Interviewer: A binder at this site must satisfy both the polar backbone of a strand and the greasy side chains nearby. The target is an Imm74 family immunity protein from Gammaproteobacteria, and the binder is a nanobody.

The target sequence is: MKITGTNSYIILDDDGRKIKVEGEMVIGGFIADIKSIKNFEPPYKKEELTEETKREYIDKTIKKTVGTYMEIKFE

The starting nanobody is: QVQLVESGGGLVQPGGSLRLSCAASGFDLSGMHFNWYRQVPGQGLEWVTSIGDEDSMFYADSVKGRFTVSRDNPKSTVSLQMNSLKPEDTGVYYCMAAKKPDDEDPHWGQGTQVTVSS

Co-folded model of the target and the binder:
């Protein structure tokens, strides 16, 4: 999983399938808003983003970033 | 002795481009997070971009799509490609390195001046 973003959102990229998550950058990390997760980003916007897949992206992101300089938490 | 040295600043017209470099010496770069900050006249110190290991890159909303950060660990350098420059991008650009978010001794460079003026 590749993680990029800005001070207002992150992009979670799992093998080219991206979701955008809005939030706020804080000292030591980013606070992501679960309710902001809607669809895959283009070109996969028509592909169904299931709750199972959403959970998988969240879990991978937490596991990858816990204890790092850019720790990502979901609220 | 740990040093960060920025270079590549200068005077450029609006819409122009510059490439800043941050050369690191005196420490192992692995596990380091690098940041670019700028001191904008009248606005204080502003975070611009961050780069960690493995393509973990973050940009201020104001520069996303115009600026590209990169790192070359074998060459001990971090670069900032700045395109479509605006007068609002004028400032002194600083490179900063830290291993952890609570690092009380982050490493700062001396800064390089960027001036965007017609």
């Amino acid at each position: 999983m590749k993680i990029t973003g800005t001070n207002s959102y992150i992009i979670l990229d799992d093998d080219g399938r991206k979701i955008k998550v809005e939030g706020e950058m804080v000292i030591g990390g980013f606070i992501a808003d679960i309710k902001s997760i809607k669809n895959f980003e283009p070109p996969y916007k028509k592909e169904e983003l299931t709750e199972e897949t959403k959970r998988e992206y969240i879990d991978k992101t937490i596991k990858k970033t816990v204890g790092t300089y850019m720790e990502i938490k979901f609220e | 002795q740990v040093q960060l040295v920025e270079s590549g600043g200068g005077l450029v017209q609006p819409g122009g481009s510059l490439r800043l470099s941050c050369a690191a010496s005196g420490f192992d770069l692995s596990g380091m997070h690098f940041n670019w900050y700028r001191q904008v006249p009248g606005q204080g110190l502003e975070w611009v971009t961050s780069i960690g290991d493995e393509d973990s890159m973050f940009y201020a909303d104001s520069v996303k799509g115009r600026f590209t950060v990169s790192r070359d660990n074998p060459k001990s350098t971090v670069s900032l490609q700045m395109n479509s420059l605006k007068p609002e991008d004028t400032g002194v650009y600083y490179c900063m390195a830290a291993k952890k978010p609570d690092d009380e001794d982050p490493h700062w460079g001396q800064g390089t001046q960027v001036t965007v003026s017609s």

How do they meet?

Designer: Nothing here has been made or tested, so all structures and binding effects are predictions. Numbering runs sequentially along each chain, without an antibody scheme. In the binder's CDR2, Met57 and Tyr59 hydrogen-bond through their backbones to target Gly5, Phe58 lies against target Thr4, Gly5, Ile10, Met25 and Met70, and Glu54 forms a salt bridge with target Lys64. Binder His33, Ala98 and Pro101 gather around target Tyr69, while framework Trp47 and Asp61 reach target Met25 and Thr6, respectively.

Interviewer: What does His33Ser do in the binder's CDR1?

Designer: It is predicted to bind better and becomes the current lead. Serine keeps the contact histidine makes with target Tyr69, and binder Ser50 now meets that tyrosine too. The smaller side chain may let the ring settle closer.

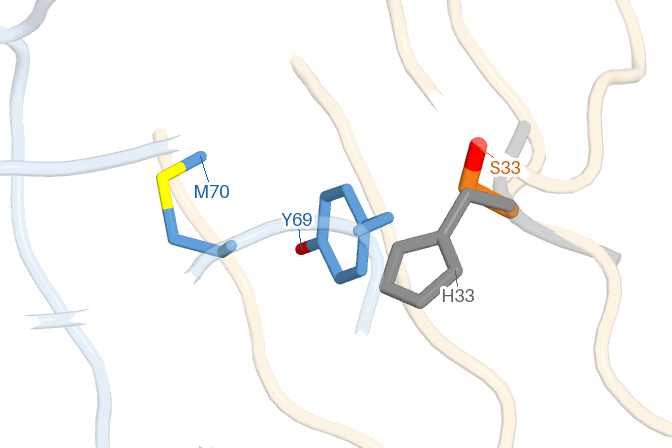
His33Ser beside target Tyr69 and Met70, with the old side chain gray, the new one orange and target residues blue. Throughout, dashed lines are the polar contacts of just the one model drawn; some don't hold up in repeat predictions, and the text doesn't count them.

Interviewer: And Pro101Glu, in CDR3?

Designer: That is expected to hurt badly. Proline rests against target Gly28 and Tyr69, whereas the glutamate variant has no reliable placement. A flexible, charged side chain is probably a poor substitute for a compact nonpolar ring there.

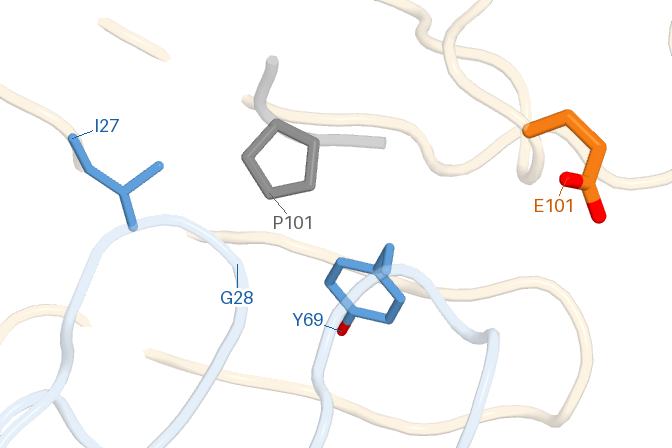
Pro101Glu laid onto the earlier design's pose, near target Ile27, Gly28 and Tyr69.

Interviewer: How does Gly52Asp fare in CDR2?

Designer: It underperforms severely in silico. Glycine only grazes target Tyr69, and with aspartate the arrangement of the complex becomes uncertain. My inference is that a carboxylate beside the aromatic ring would shed water without finding a compensating partner.

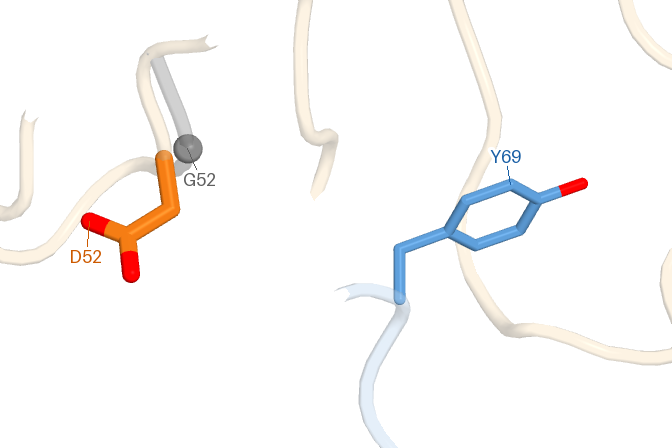
Gly52Asp next to target Tyr69.

Interviewer: What about Phe58Ile, further along CDR2?

Designer: The variant is predicted to bind far worse. Phenylalanine spans the target surface from Gly5 to Ile10, Met25 and Met70, and no dependable pose emerges with isoleucine. Hydrophobicity alone seems insufficient, perhaps because a short, branched chain cannot cover what a flat ring does.

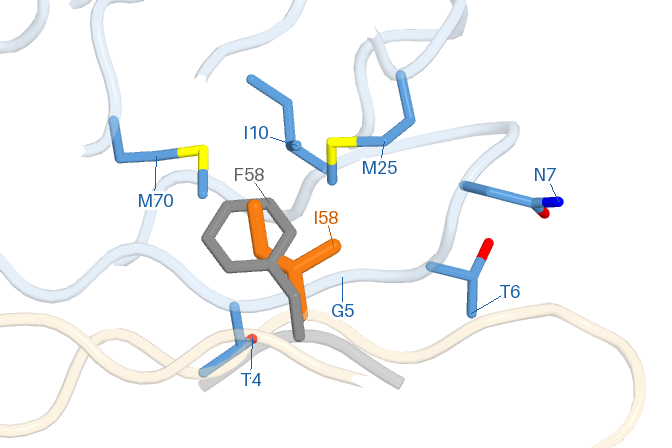
Phe58Ile among target residues including Gly5, Ile10, Met25 and Met70.

Interviewer: And Phe58Asp at the same position?

Designer: It too is expected to hurt greatly, and its docking is unresolved. Aspartate removes the ring and offers a charge to the target's isoleucine and methionines, which would likely cost both packing and hydration.

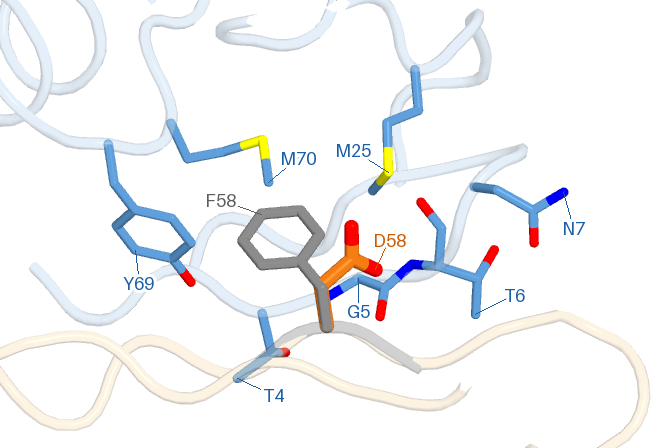
Phe58Asp laid onto the earlier design's pose, near target Gly5, Met25 and Met70.

Interviewer: What happens with Met57Thr and Phe58Met together?

Designer: The pair underperforms by a wide margin in silico. In the current lead, Met57 touches target Thr4 and bonds to the Gly5 backbone, right beside the patch that binder Phe58 covers. The new contacts cannot be trusted, and this variant alone cannot apportion the blame.

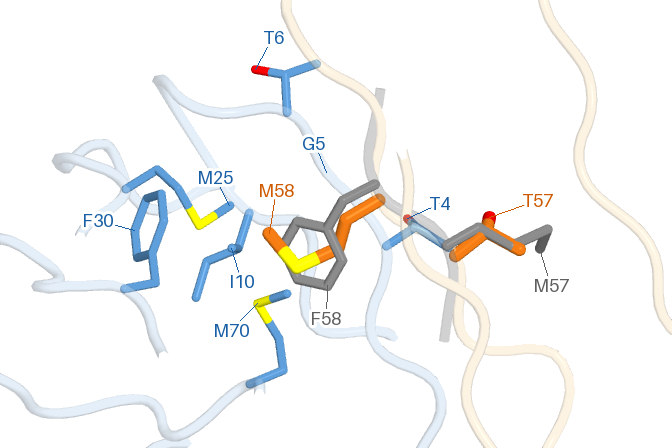
Met57Thr and Phe58Met with target residues including Thr4, Gly5, Met25 and Phe30.

Interviewer: What does Lys100Gly do in CDR3?

Designer: Predicted binding is far worse. The lysine only brushes target Gly67 and Tyr69, and the variant has no settled pose, so contacts do not explain the loss. Glycine might loosen the loop that presents binder Pro101.

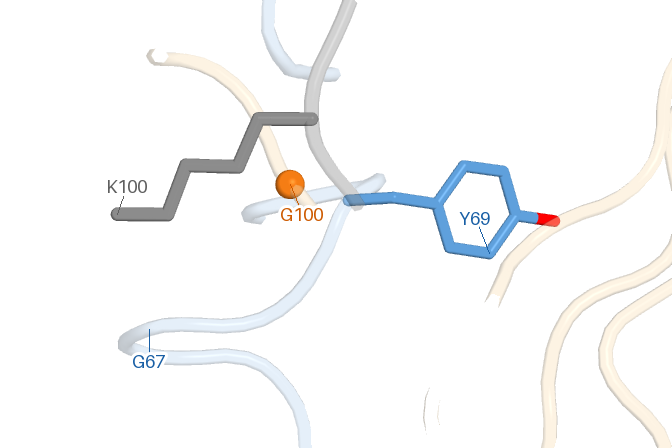
Lys100Gly laid onto the earlier design's pose, beside target Gly67 and Tyr69.

Interviewer: And next door, Pro101Ser?

Designer: This substitution is expected to hurt a great deal. Proline's packing against target Gly28 and Tyr69 disappears, and serine finds no lasting partner. Binder Asp61 and Lys100 pick up contacts with target Thr6 and Thr68, respectively, but these apparently cannot replace the ring's fit or rigidity.

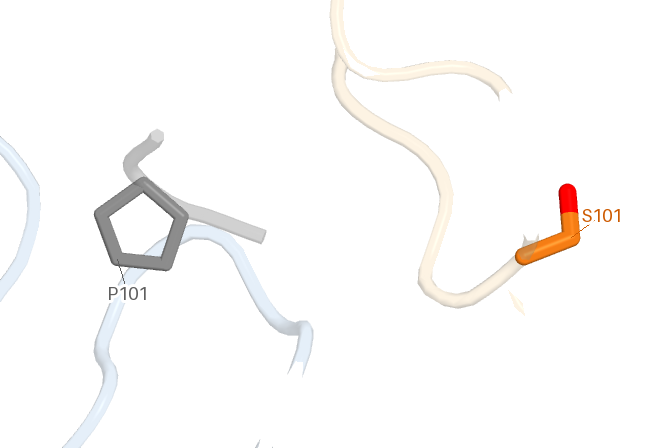
Pro101Ser with the old binder laid onto the new pose and no target residue close enough to draw.

Interviewer: How about Tyr59Gln in CDR2?

Designer: Predicted binding is essentially unchanged, and the current lead stays. Glutamine makes the same backbone hydrogen bond to target Gly5 as tyrosine, although binder Asp61 loses a hydrogen bond to target Asn7. A position working through its main chain can plausibly tolerate a different side chain.

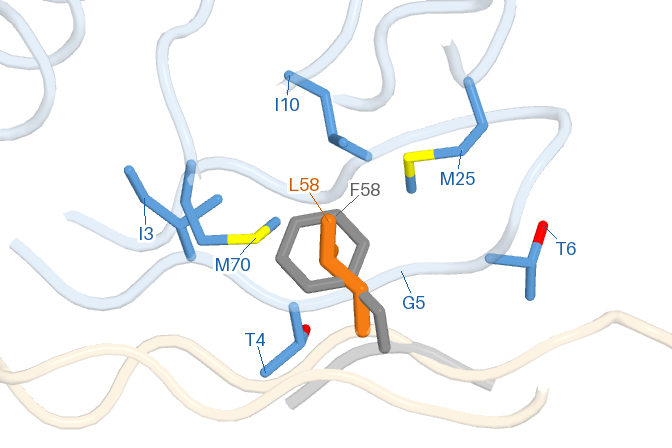
Tyr59Gln is preceded here by a close-up of Phe58Leu.

Interviewer: What about Glu54Trp with Phe58Leu?

Designer: Together they are predicted to bind far worse. They remove the glutamate that pairs with target Lys64 and the ring that covers target Ile10, Met25 and Met70. No credible pose remains, and either substitution could be responsible.

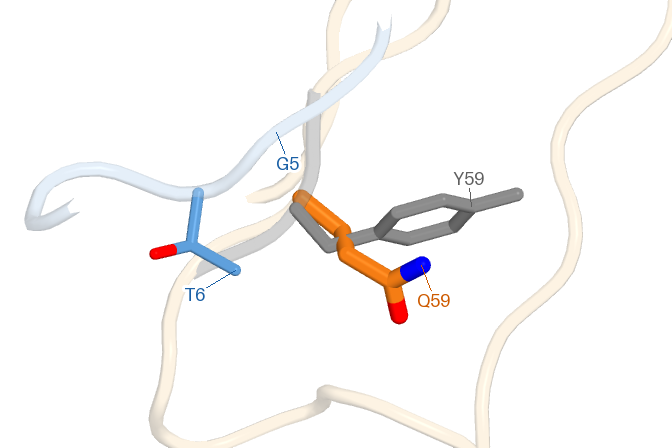
Tyr59Gln beside target Gly5 and Thr6.

Interviewer: And Phe58Met by itself?

Designer: It underperforms heavily in silico, with no trustworthy placement. This substitution is therefore enough to cause a large loss without Met57Thr. Methionine is nonpolar and adaptable, yet the target patch around Ile10 and Met25 seems to need the breadth of a ring.

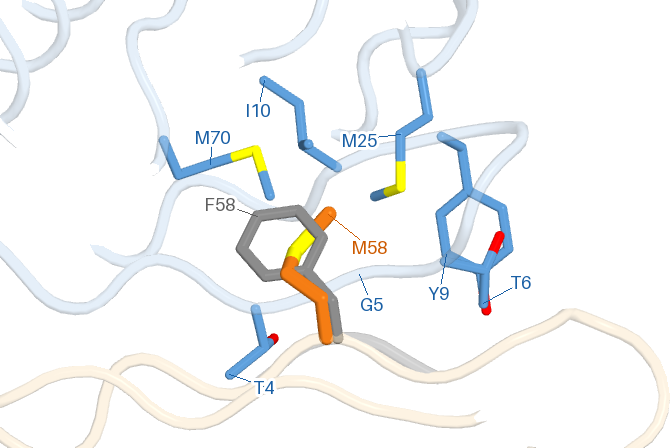
Phe58Met among target residues including Gly5, Ile10, Met25 and Met70.

Interviewer: What comes of combining Met57Ile and Lys100Gly?

Designer: The combination is expected to hurt severely. The complex is too uncertain to show whether isoleucine keeps methionine's contacts with target Thr4 and Gly5. Since Lys100Gly is very damaging alone, this says little about Met57Ile.

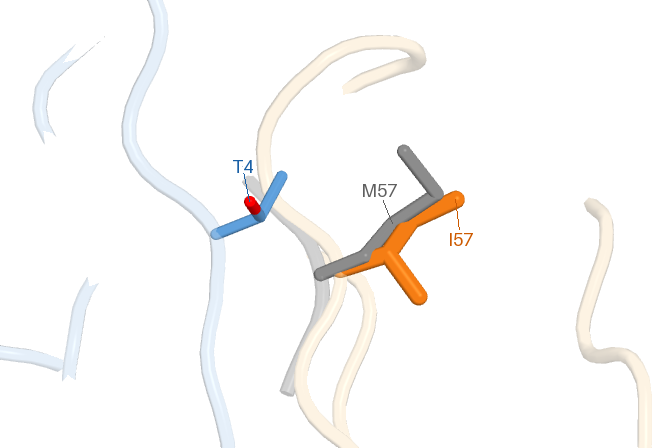
Met57Ile beside target Thr4.

Interviewer: How does Ser50Gly do in CDR2?

Designer: It is predicted to bind much worse. Serine leans on target Tyr69 in the current lead, and the glycine variant cannot be placed with confidence. Deleting the side chain may leave that ring unsupported or make the binder's backbone too mobile.

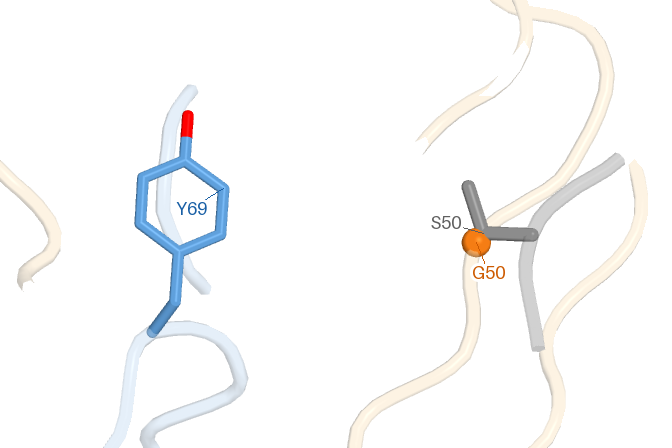
Ser50Gly next to target Tyr69.

Interviewer: What about Ser56Phe with Met57Ile, both in CDR2?

Designer: This variant outperforms in silico, so both substitutions join His33Ser in the current lead. Ser56 offers hydrogen bonds to target Tyr69. Phenylalanine keeps the backbone one and nestles against target Ile3, Thr65, Thr68, Tyr69 and Met70. Ile57 gives up methionine's contact with target Thr4 but pairs its backbone with Ile3 as well as Gly5, while binder Phe58 trades target Thr4 for Thr6. Added nonpolar burial and longer strand pairing are both plausible causes, and neither substitution can take sole credit.

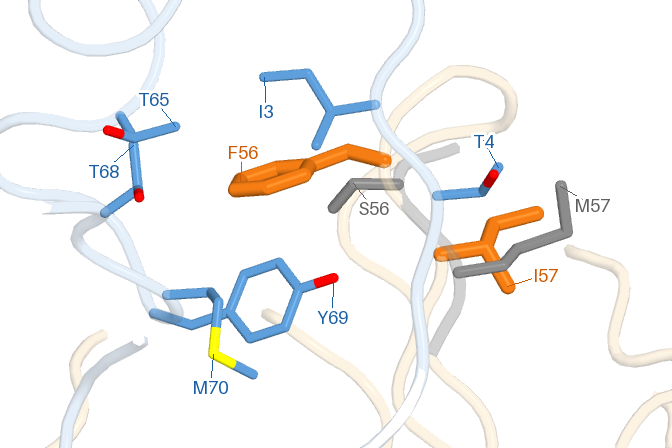
Ser56Phe and Met57Ile with target Ile3, Thr4, Thr65, Thr68, Tyr69 and Met70.

Interviewer: And Phe56Arg on that background?

Designer: Modelled binding is far worse. Arginine reaches target Lys64 and hydrogen-bonds to Thr68, but abandons Ile3, Thr65, Tyr69 and Met70. Among other shifts, binder Ser50 loses target Tyr69 and binder Phe58 loses target Ile10. The charged group seems ill suited to the largely nonpolar space the ring fills.

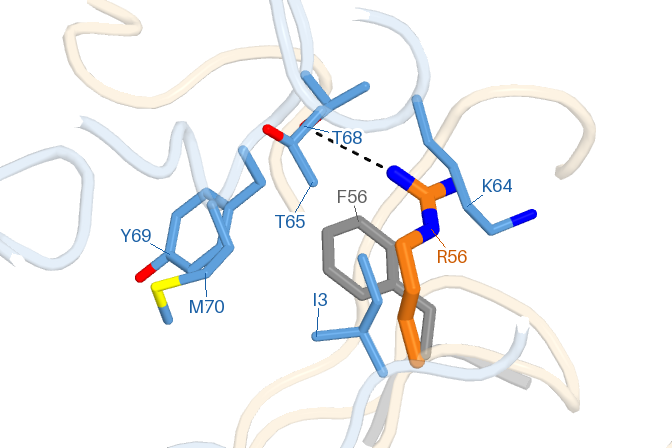
Phe56Arg among target residues including Ile3, Lys64, Thr68 and Met70.

Interviewer: What does Ser50Asn do?

Designer: It is expected to hurt. Where serine sits against target Tyr69, asparagine hardly reaches that residue or Met70, and binder Phe56 loses its hold on target Thr68 and Tyr69. Binder Asp53 gains a salt bridge to target Lys64, and binder Ala98 meets the tyrosine, without making up the difference. A polar amide may fit poorly beside these greasy groups.

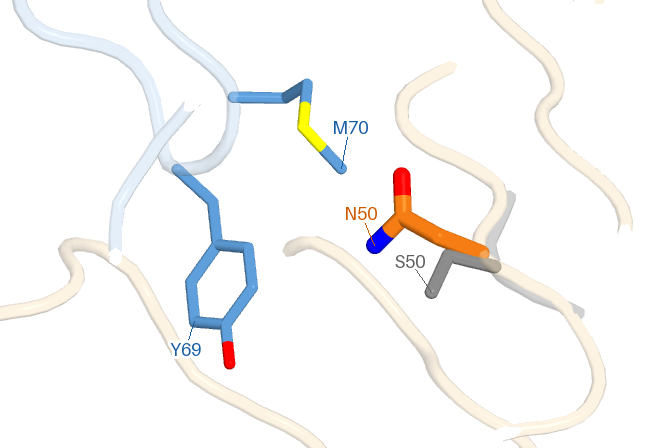
Ser50Asn near target Tyr69 and Met70.

Interviewer: How about Gly52Val?

Designer: Valine is predicted to bind better and is carried into the current lead. Glycine's backbone hydrogen bond to target Tyr69 gives way to side-chain packing. Binder Asn35 also meets that tyrosine, while binder Asp55 forms a salt bridge with target Lys64, which Phe56 now touches. In exchange, binder Ser50 loses its packing on Tyr69, and Phe56 loses target Thr68 and its backbone bond to Tyr69. Set beside aspartate, tried on an earlier lead, this suggests there is room for a side chain if it is nonpolar.

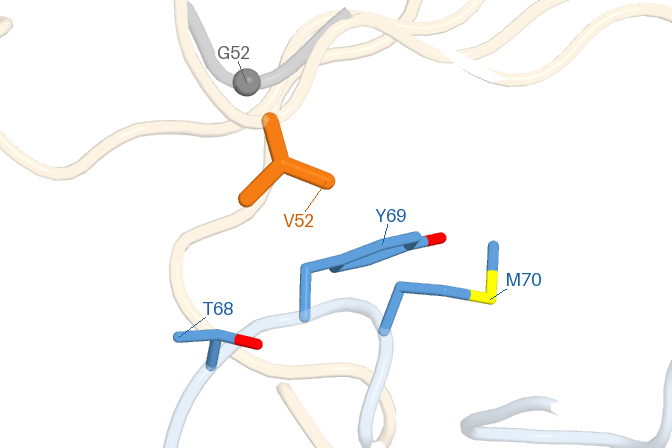
Gly52Val beside target Thr68, Tyr69 and Met70.

Interviewer: And Ser50Leu?

Designer: It is expected to help, and the current lead takes it on. Serine by now scarcely contacts target Tyr69, whereas leucine presses against both Tyr69 and Met70. Binder Asn35 switches from packing to hydrogen bonding with the tyrosine, Val52 loses its contact there, and Phe56 regains target Thr68. Given glycine and asparagine, nonpolar bulk looks like the useful property.

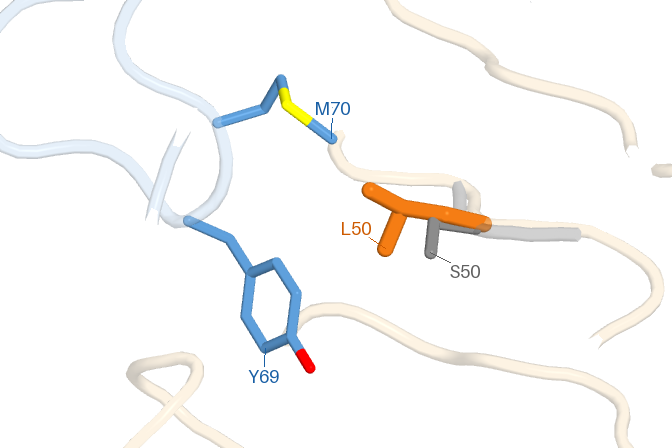
Ser50Leu near target Tyr69 and Met70.

Interviewer: What happens with Pro101Gly?

Designer: It underperforms in silico, so proline stays. Glycine keeps no steady hold on target Gly28 or Tyr69, and binder Asn35 loses its hydrogen bond to the tyrosine. Binder Ala98 and Lys100 gain contacts with target Tyr69 and Thr68, respectively. As with glutamate and serine, the loss probably reflects proline's packing, its stiffness, or both.

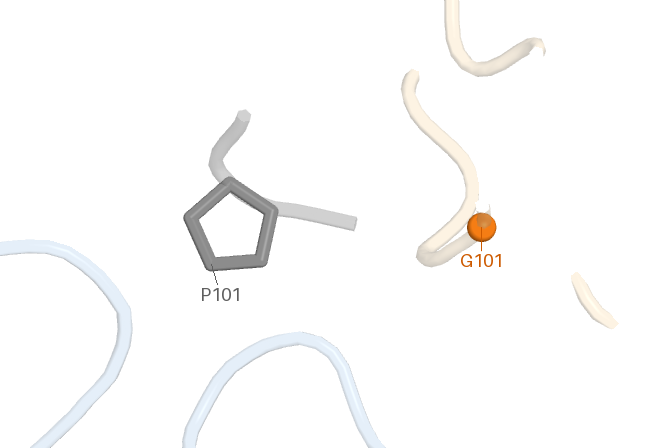
Pro101Gly with the old binder laid onto the new pose and no target residue close enough to draw.

Interviewer: Which design comes out best overall?

Designer: The one carrying His33Ser, Ser50Leu, Gly52Val, Ser56Phe and Met57Ile. It is predicted to bind far better than the start, with a confidently modelled interface.

Its sequence is: QVQLVESGGGLVQPGGSLRLSCAASGFDLSGMSFNWYRQVPGQGLEWVTLIVDEDFIFYADSVKGRFTVSRDNPKSTVSLQMNSLKPEDTGVYYCMAAKKPDDEDPHWGQGTQVTVSS

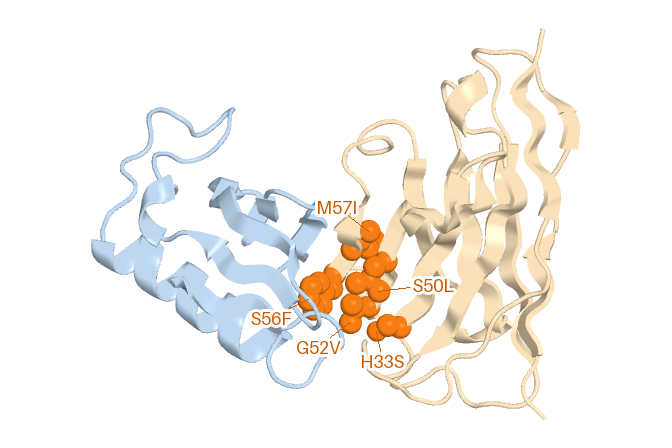
The whole final complex, with the target pale blue, the binder pale orange and side chains that differ from the start as orange spheres.

Interviewer: So what does this target want from a binder?

Designer: The predictions favor a CDR2 that pairs with the target's strand, using the backbones of Asp55, Ile57 and Tyr59 to bond with target Ile3 and Gly5. Between those residues they favor aromatic rings: Phe56 against target Ile3, Thr65 and Met70, and Phe58 against target Ile10, Met25, Phe30 and Met70. Around target Tyr69, they favor a small residue at binder position 33, a hydrogen bond from Asn35, nonpolar side chains at 50 and 52, and proline at 101. They disfavor arginine at 56, aspartate at 52, glycine at 50 or 100, asparagine at 50, and every tried replacement of Phe58 or Pro101.